Editing a nanobody against a cyanobacterial DUF2949 protein

The target is a DUF2949 domain-containing protein from Cyanophyceae.

Target sequence: MENRRFAQFVRFLEADLAIPTSDLLLALRHSEQNLSILPMILWQYGLISVTQLDQIFDWLYGNV

Starting nanobody, numbered sequentially rather than by an antibody scheme: EVQLVESGGGLVQPGGSLRLSCAASGFTISTYVMSWVRQAPGKGLEWIGTIMTSGRIYYNPSLKSLVTISRDNSKNTLYLQMNSLRAEDTATYYCAAQEAVDEPVGEILPLYWGQGTTVTVSS

Backbone model:
């Protein structure tokens, strides 16, 4: 993922989904910065709802 | 008791196709978030795609043209159709399941994995 897109994604998570920075840092450490598994890590750790998981996937991969 | 059993793996020639199955028991797959993930030898996990409880499907963009996820609720089975297989698609393929919850719970949710099914793409 490009650095600009990564920054936009983090902003989306924090600003639009209101995910606390501490939760994001936890998930990023466990994903080893691998963004392909980050939504599943957030989901696994109970940090997001199923609705938020859908919103994250839609942001990342829902191009239509 | 929750169980996931993958099947359908094996040896396939480059350019070939294969359909993997994930038979679920102990829960109804339409009420869980279901995913396919793979791990090539010596590599980390690579997410393939996820089907939401609504039926909406998301794919890893690097694999989107090669794979199709579907489920058959009457058989409680998740499928991964793979086409135009290449040597780099050699991996162990896992299905994973997690119960859908409407709010963050602040604790680790059970994530159920199958034992995996191995796909080898070799000439």
């Amino acid at each position: 993922m490009e650095n600009r897109r990564f920054a936009q994604f983090v902003r989306f998570l924090e600003a639009d989904l209101a995910i606390p920075t501490s939760d994001l840092l936890l998930a990023l450490r466990h994903s080893e910065q691998n963004l392909s598994i980050l939504p599943m890590i957030l989901w696994q750790y109970g940090l997001i709802s199923v609705t938020q998981l859908d919103q994250i996937f839609d942001w990342l991969y829902g191009n239509v | 008791e929750v169980q996931l059993v993958e099947s359908g793996g094996g040896l396939v020639q480059p350019g070939g196709s294969l359909r993997l199955s994930c038979a679920a028991s102990g829960f109804t797959i339409s009420t869980y978030v279901m995913s396919w993930v793979r791990q090539a030898p010596g590599k980390g996990l690579e997410w393939i795609g996820t089907i939401m409880t609504s039926g909406r499907i998301y794919y890893n963009p690097s694999l989107k043209s090669l794979v199709t996820i579907s489920r058959d609720n009457s058989k409680n089975t998740l499928y991964l159709q793979m086409n135009s297989l290449r040597a780099e698609d050699t991996a162990t393929y896992y299905c994973a399941a997690q119960e859908a919850v409407d709010e963050p719970v602040g604790e680790i949710l059970p994530l159920y994995w199958g034992q995996g099914t191995t796909v080898t793409v070799s000439s």

Every structure and binding outcome here comes from computation rather than experiment.

What do the binder edits M52Y and V101K do together? M52 in CDR2 lies against target L53, D54 and F57, while V101 in CDR3 touches target W43 and shares a backbone hydrogen bond with target V50.

Prediction: The design is expected to be a weaker binder than the starting nanobody, which remains the current lead. No reliable pose emerges. A rigid ring or a new charge may fit poorly against this largely nonpolar surface.

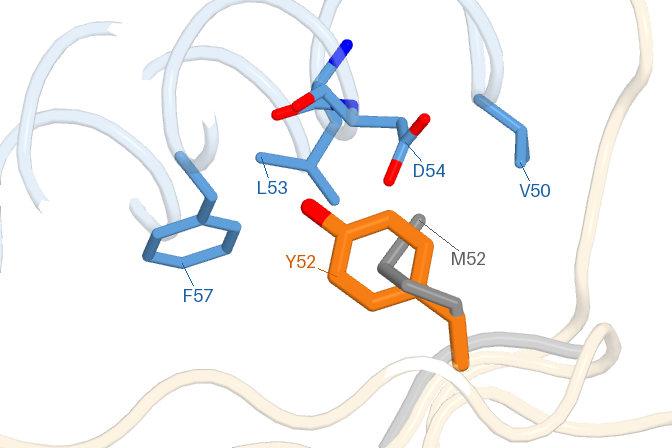
M52Y near target L53, D54 and F57, with the old side chain gray, the new one orange and target residues blue. These views use one predicted model apiece and draw its polar contacts as dashes; some don't hold up in repeat predictions, and the text doesn't count them.

How does P104F fare? This CDR3 proline rests on target loop residues L47, I48 and S49.

Prediction: Predicted affinity is about the same, and the edit is dropped. The phenylalanine meets target G46 and L47, while binder V105 loses its backbone bond to target G46. The ring seems to trade one set of contacts for another.

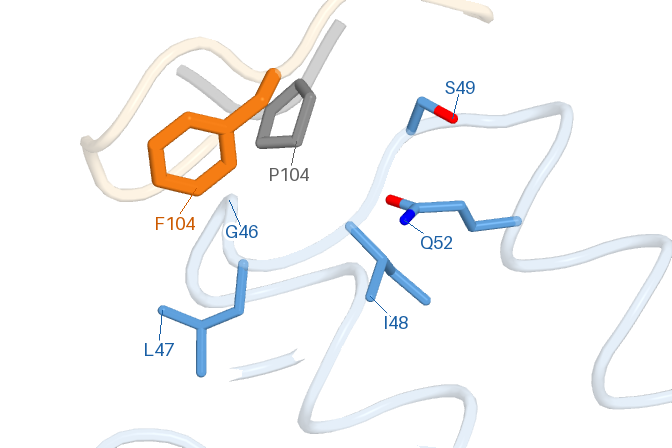
P104F beside target G46, L47, I48 and S49.

What if M52Y is paired with E103Y? Binder M52 contacts target L53, D54 and F57, whereas E103 in CDR3 only grazes target S49.

Prediction: Predicted affinity falls, and no dependable pose is found. Both designs containing M52Y lose ground, which casts suspicion on that tyrosine, although it is never tested alone.

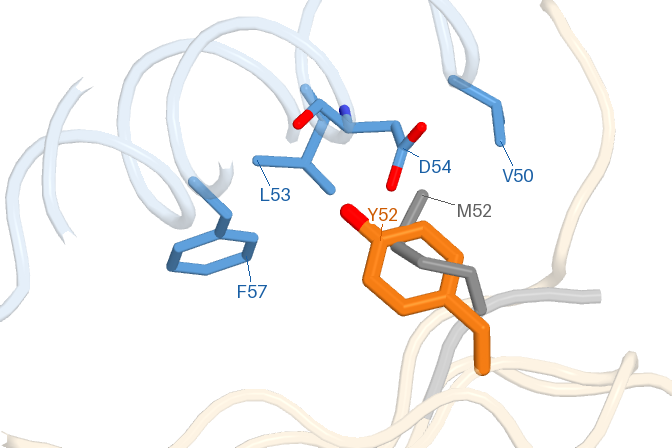
M52Y with target V50, L53, D54 and F57.

What follows from S35G with P104F? S35 in CDR1 touches target M40, and binder P104 sits on target L47, I48 and S49.

Prediction: A weaker binder is expected, and its placement is uncertain. Since P104F alone changes little, S35G or the combination is the likely cause. Glycine removes the side chain facing target M40 and may loosen the binder's strand.

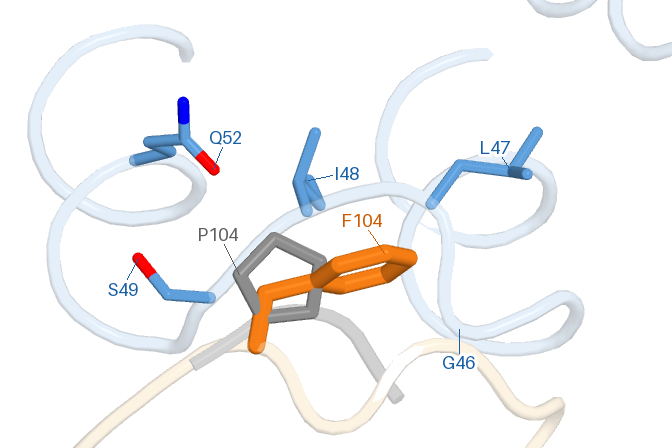
P104F near target G46, L47, I48 and S49, with the variant laid onto the earlier design's pose.

What does Y58R do alone? This CDR2 tyrosine hydrogen-bonds to the side chain and backbone of target D54 and lies against target D54, F57 and D58.

Prediction: Modelled affinity falls, with no trustworthy pose. Arginine might seem a natural partner for the aspartates, but their charge apparently cannot make up for the fit of the tyrosine's ring and hydroxyl.

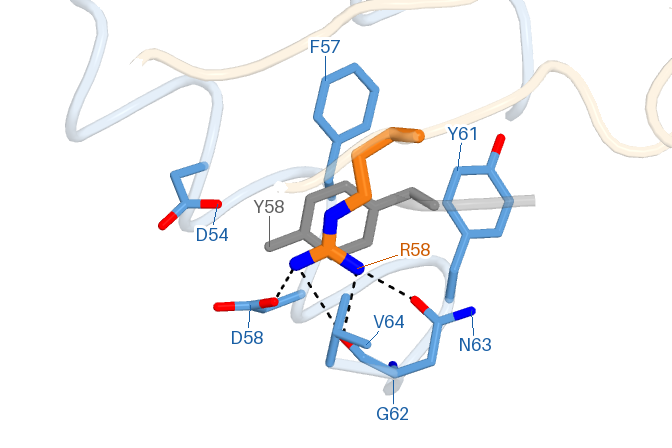
Y58R among target D54, F57, D58 and Y61.

How do V33L and E103L affect binding? V33 in CDR1 contacts target W43 and L53, and binder E103 brushes target S49.

Prediction: Predicted affinity holds roughly steady, so the current lead stays. Binder L33 keeps only target W43, L103 finds no lasting partner, and binder Y58 loses its bond to the backbone of target D54. The added hydrophobic surface appears to find nothing new to cover.

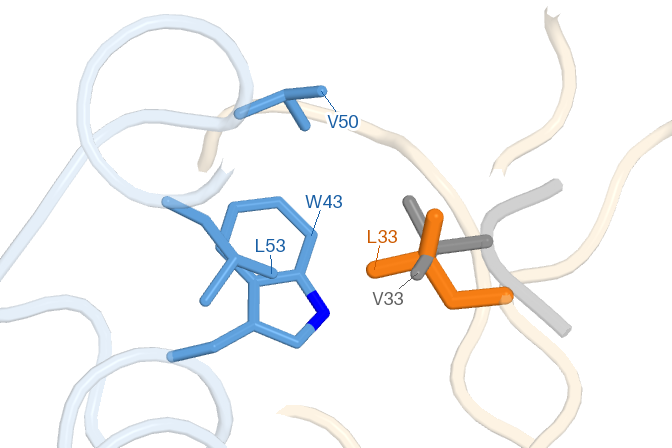
V33L beside target W43, V50 and L53.

What about Q98I and V101M in CDR3? Both original residues touch target W43. Binder Q98 also hydrogen-bonds to it, and V101 pairs with the backbone of target V50.

Prediction: The design is expected to bind about as well as the current lead and is set aside. Binder I98 gives up the hydrogen bond but contacts target W43 and Q44, perhaps an even exchange. Binder M101 preserves the valine's contacts.

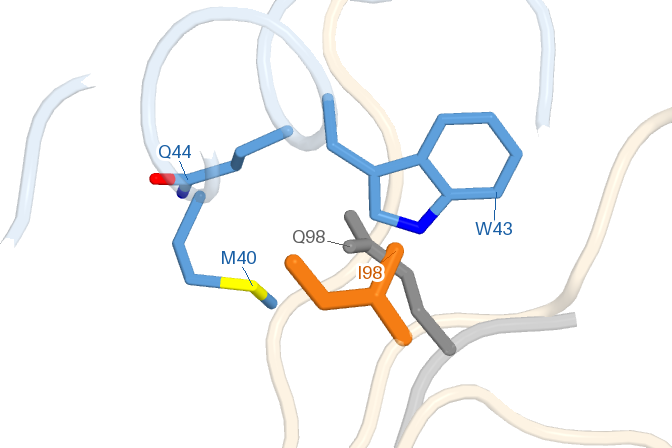
Q98I near target M40, W43 and Q44.

What happens with I108R and L109R in CDR3? I108 skims target Q44 and Y45, while L109 touches target G46 and bonds backbone to backbone with target Q44.

Prediction: Predicted affinity rises sharply, and this design becomes the current lead. Binder R108 lies against target Y45. Binder R109 keeps the backbone bond, rests on target W43 and hydrogen-bonds to its backbone. Framework L45 and W47 gain contacts with target I37 and S36, although binder V105 and E107 lose their bonds to target G46.

Arginine plausibly suits this helix end because its long side chain can cover aromatic rings while its tip donates hydrogen bonds to exposed carbonyls. The credit belongs to the two edits jointly.

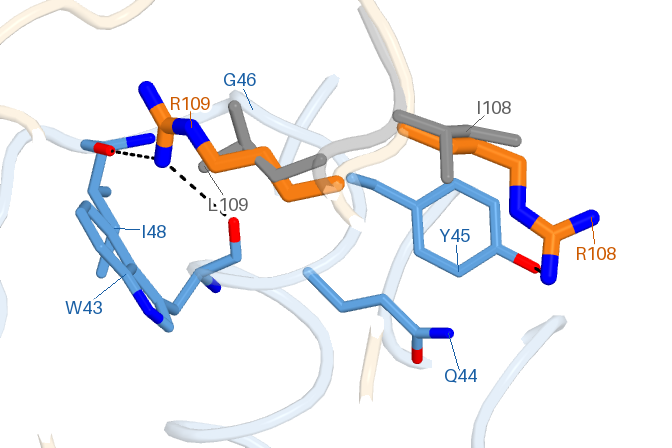
I108R and L109R with target W43, Q44, Y45 and G46.

How does V105I change things? In the current lead, this CDR3 valine makes only faint contact with target G46.

Prediction: A stronger binder is expected, and the edit is carried forward. Binder I105 settles against target L47 and I48. The extra carbon probably lets it reach these hydrophobic loop residues.

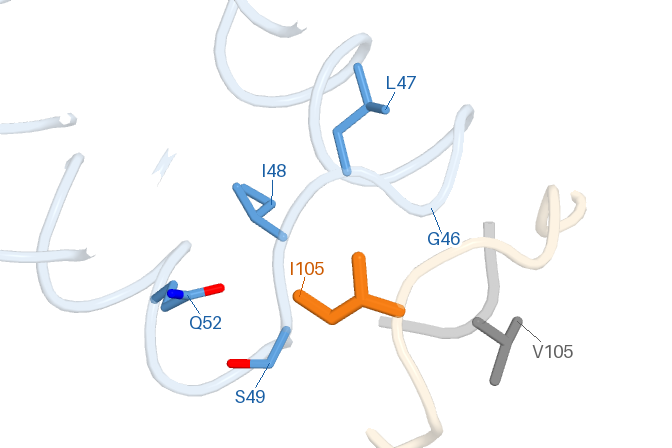
V105I beside target G46, L47 and I48.

What is the effect of E99K? This CDR3 glutamate hardly touches target W43.

Prediction: Predicted affinity falls steeply. The lysine is just as peripheral, and the binder even gains contacts elsewhere, so the interface contacts do not explain the loss.

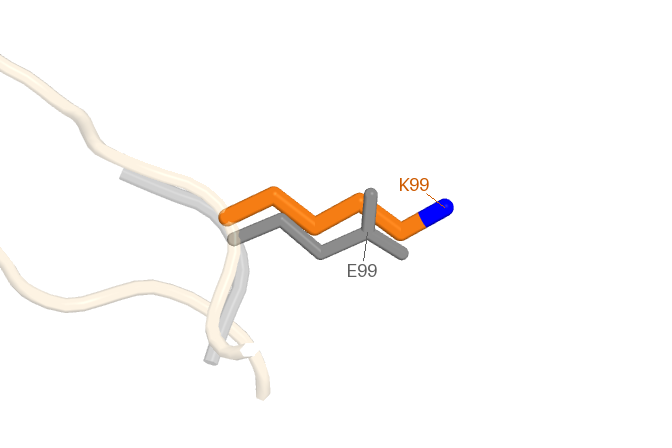
E99K, with no target residue close enough to draw.

What do Y58H and E99W do together? Binder Y58 hydrogen-bonds to target D54 and contacts target F57, D58 and Y61, while binder E99 grazes target W43.

Prediction: The design is expected to be a much weaker binder. Binder H58 retains target F57 and the bond to the D54 side chain, but loses the backbone bond and the remaining packing. Binder W99 stays marginal. The smaller ring may cover the helix too sparsely, though E99K shows that position 99 can also be costly.

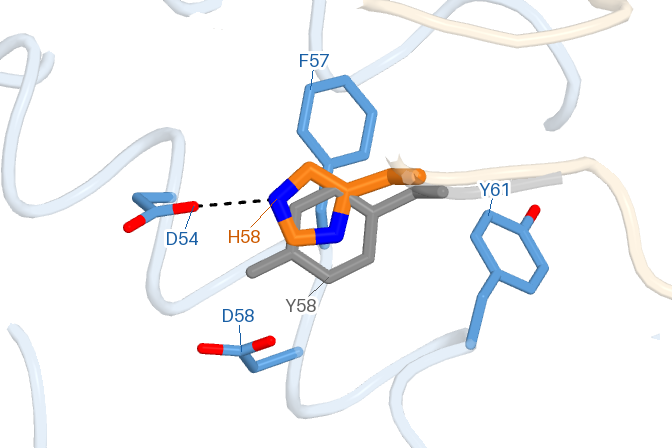
Y58H with target D54, F57, D58 and Y61.

How do I105T and R108P fare? Binder I105 rests on target L47 and I48, and binder R108 both touches and hydrogen-bonds to target Y45.

Prediction: Computed affinity falls a long way. Binder T105 exchanges its hydrophobic contacts for a backbone bond to target G46, and P108 touches target Y45 without a hydrogen bond. Framework contacts with target S36 and I37 are also lost. Threonine's polarity, proline's constraint on the loop, or both could be responsible.

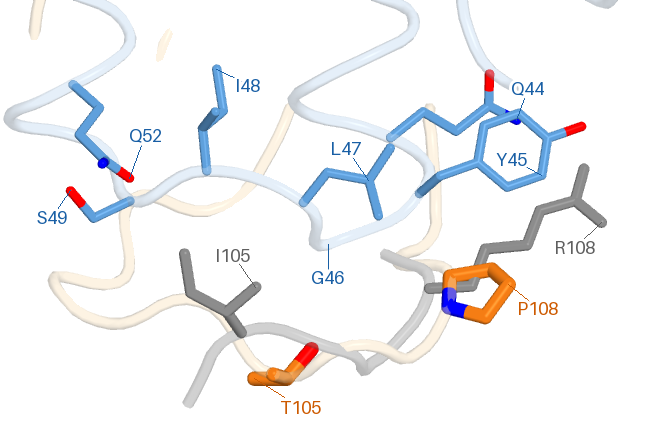
I105T and R108P near target Y45, G46, L47 and I48.

What does L111D do? This CDR3 leucine lies against target M40 and Q44.

Prediction: A far weaker binder is expected. The aspartate hydrogen-bonds to target Q44 but leaves target M40, as do binder S35 and V37. A charge probably disrupts the nonpolar cluster around that methionine, at a cost the new hydrogen bonds cannot repay.

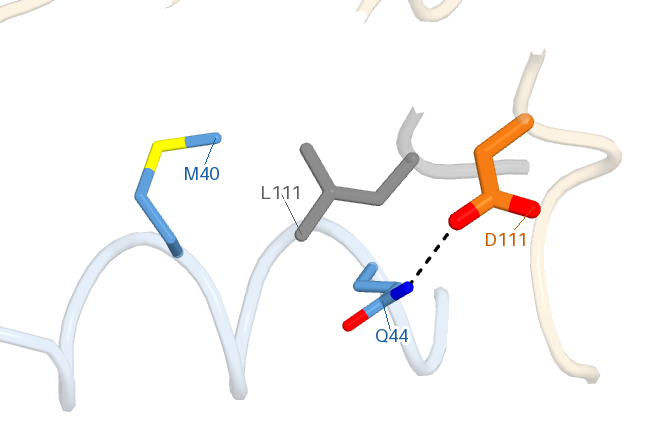
L111D beside target M40 and Q44.

What comes of Y59W with E99R? Y59 in CDR2 lightly touches target Y61, and binder E99 brushes target W43.

Prediction: Predicted affinity rises, and both edits enter the current lead. The new side chains remain at the margin, W59 near target Y61 and V64, and R99 near target W43 and V50. Elsewhere, binder K64 bonds to the backbone of target V64, and binder E107 and R109 engage target G46. The benefit may be indirect, and neither edit is isolated. Positive charge at 99 is not a sufficient explanation, given the result for E99K.

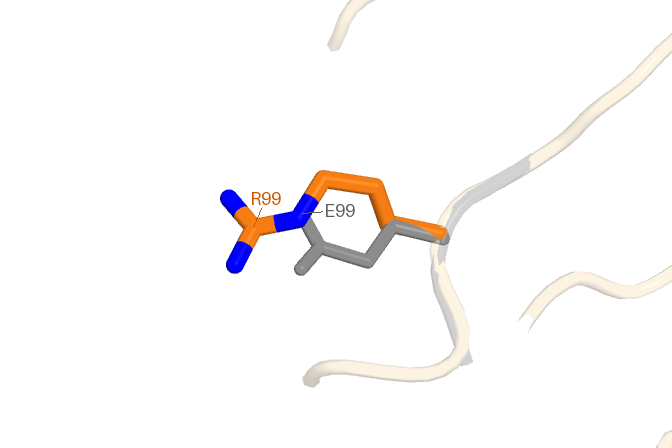
E99R, with no target residue within drawing range.

How does Y58R behave alongside A100L? Binder Y58 hydrogen-bonds to target D54 and lies on target F57 and D58, while A100 in CDR3 touches target V50.

Prediction: Predicted affinity falls heavily, and the complex has no reliable pose. This agrees with the earlier loss for Y58R alone, though leucine may also crowd target V50.

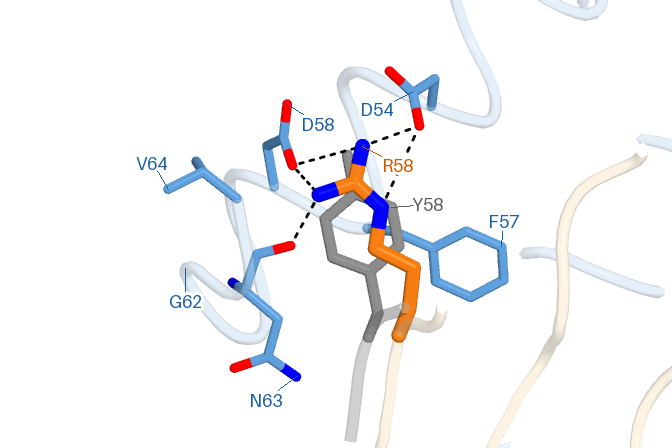
Y58R near target D54, F57 and D58.

What about R56K and D102E, which both preserve charge? R56 in CDR2 forms a salt bridge with target D58. D102 in CDR3 contacts target S49 and hydrogen-bonds to the backbone of target V50.

Prediction: This is expected to be a much weaker binder. Binder K56 keeps the salt bridge, but E102 loses the hydrogen bond and only skims target S49. Binder E107 and R109 also lose bonds to the target backbone. Glutamate may be too long to sit at the start of the target helix, although a cost from R56K cannot be excluded.

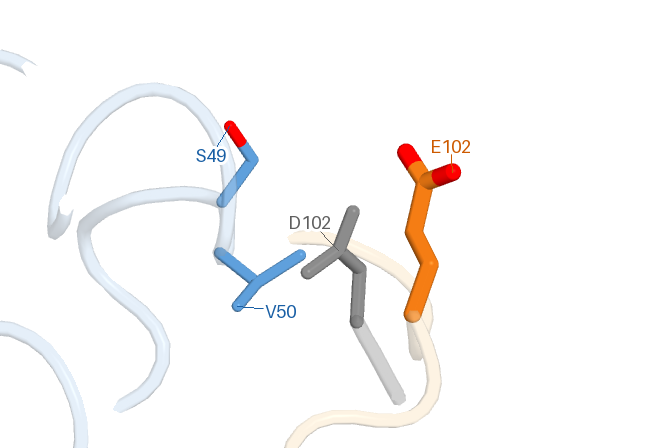
D102E beside target S49 and V50.

What happens with L111I? The binder's leucine contacts target M40 and Q44.

Prediction: Modelled affinity falls. Isoleucine touches the same residues, but binder E107 and R109 lose bonds to the backbone of target G46 and W43. Branching closer to the main chain may shift CDR3, so shape seems to matter here as well as hydrophobicity.

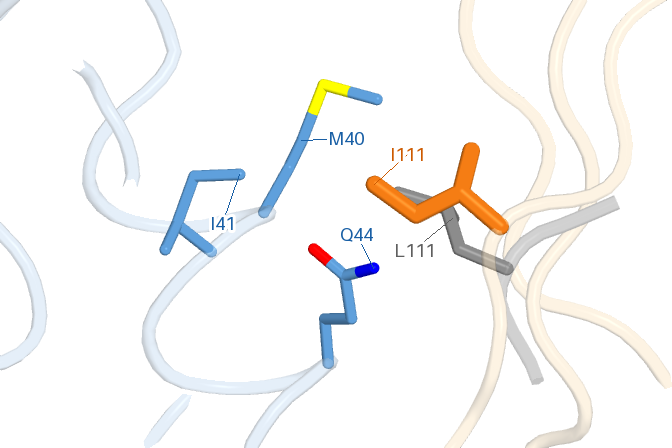
L111I with target M40, I41 and Q44.

What do D102P and P104I do? Binder D102 touches target S49 and bonds to the backbone of target V50, while binder P104 grazes target G46.

Prediction: Predicted affinity falls sharply. Neither new residue holds a steady contact, and binder E107 and L111 lose contacts with target G46 and M40. Proline cannot reproduce the aspartate's side-chain bond, and moving a proline along the loop probably reshapes it.

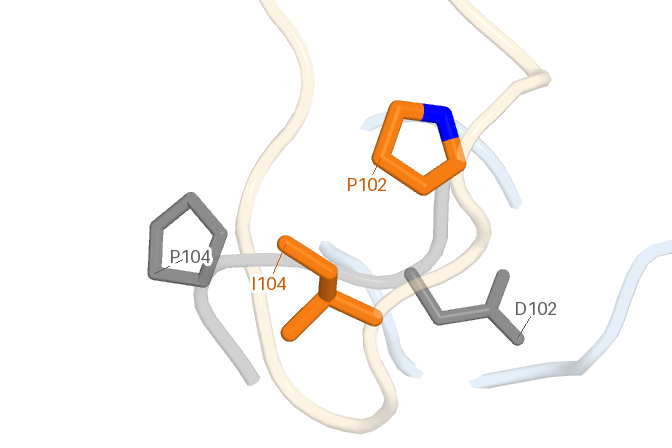
D102P and P104I, with the old binder laid onto the new pose and no target residue close enough to draw.

How do V33T and T50Y fare? Binder V33 sits at the edge of target V50 and L53, and T50 in CDR2 rests on target F57.

Prediction: A far weaker binder is expected, with no dependable pose. Tyrosine may be too bulky for the space against target F57, but the two edits cannot be separated.

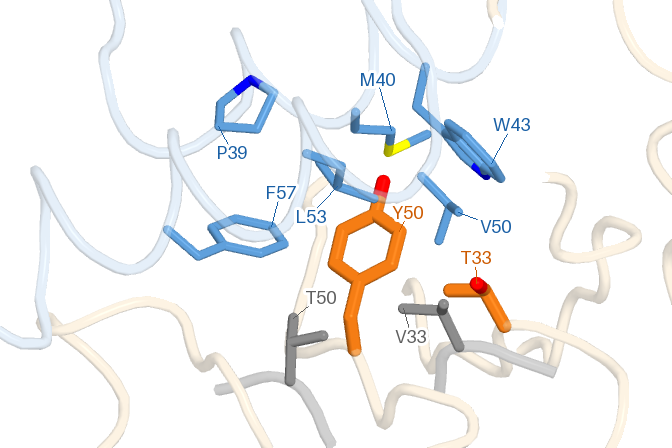
V33T and T50Y among target W43, V50, L53 and F57.

The best design overall carries Y59W, E99R, V105I, I108R and L109R. It has a confidently modelled interface and is predicted to bind far more strongly than the starting nanobody.

Final sequence: EVQLVESGGGLVQPGGSLRLSCAASGFTISTYVMSWVRQAPGKGLEWIGTIMTSGRIYWNPSLKSLVTISRDNSKNTLYLQMNSLRAEDTATYYCAAQRAVDEPIGERRPLYWGQGTTVTVSS

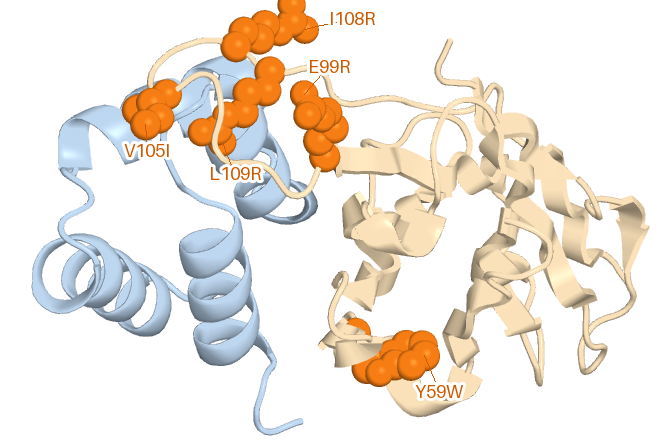
The whole final complex, with the target pale blue, the binder pale orange and side chains that differ from the start as orange spheres.

The predictions favor a CDR3 that follows the target from W43 to V50, combining packing with hydrogen bonds to its backbone. That means arginines at binder 108 and 109 against target Y45 and W43, isoleucine at binder 105 near the hydrophobic loop, and probably a short aspartate at binder 102. Around target M40, they favor leucine at binder 111, alongside binder S35, V37 and W113. Along target D54 to Y61, they favor tyrosine at binder 58, supported by binder W47, T50 and M52 and a salt bridge from position 56. Binder W59 and R99 are favored as a pair, for reasons that remain unclear.

The predictions disfavor aspartate or isoleucine at binder 111, lysine at 99 and replacement of the tyrosine at 58. Less certainly, because the edits come in pairs, they also disfavor bulky rings at binder 50 or 52, glycine at 35 and new prolines in CDR3.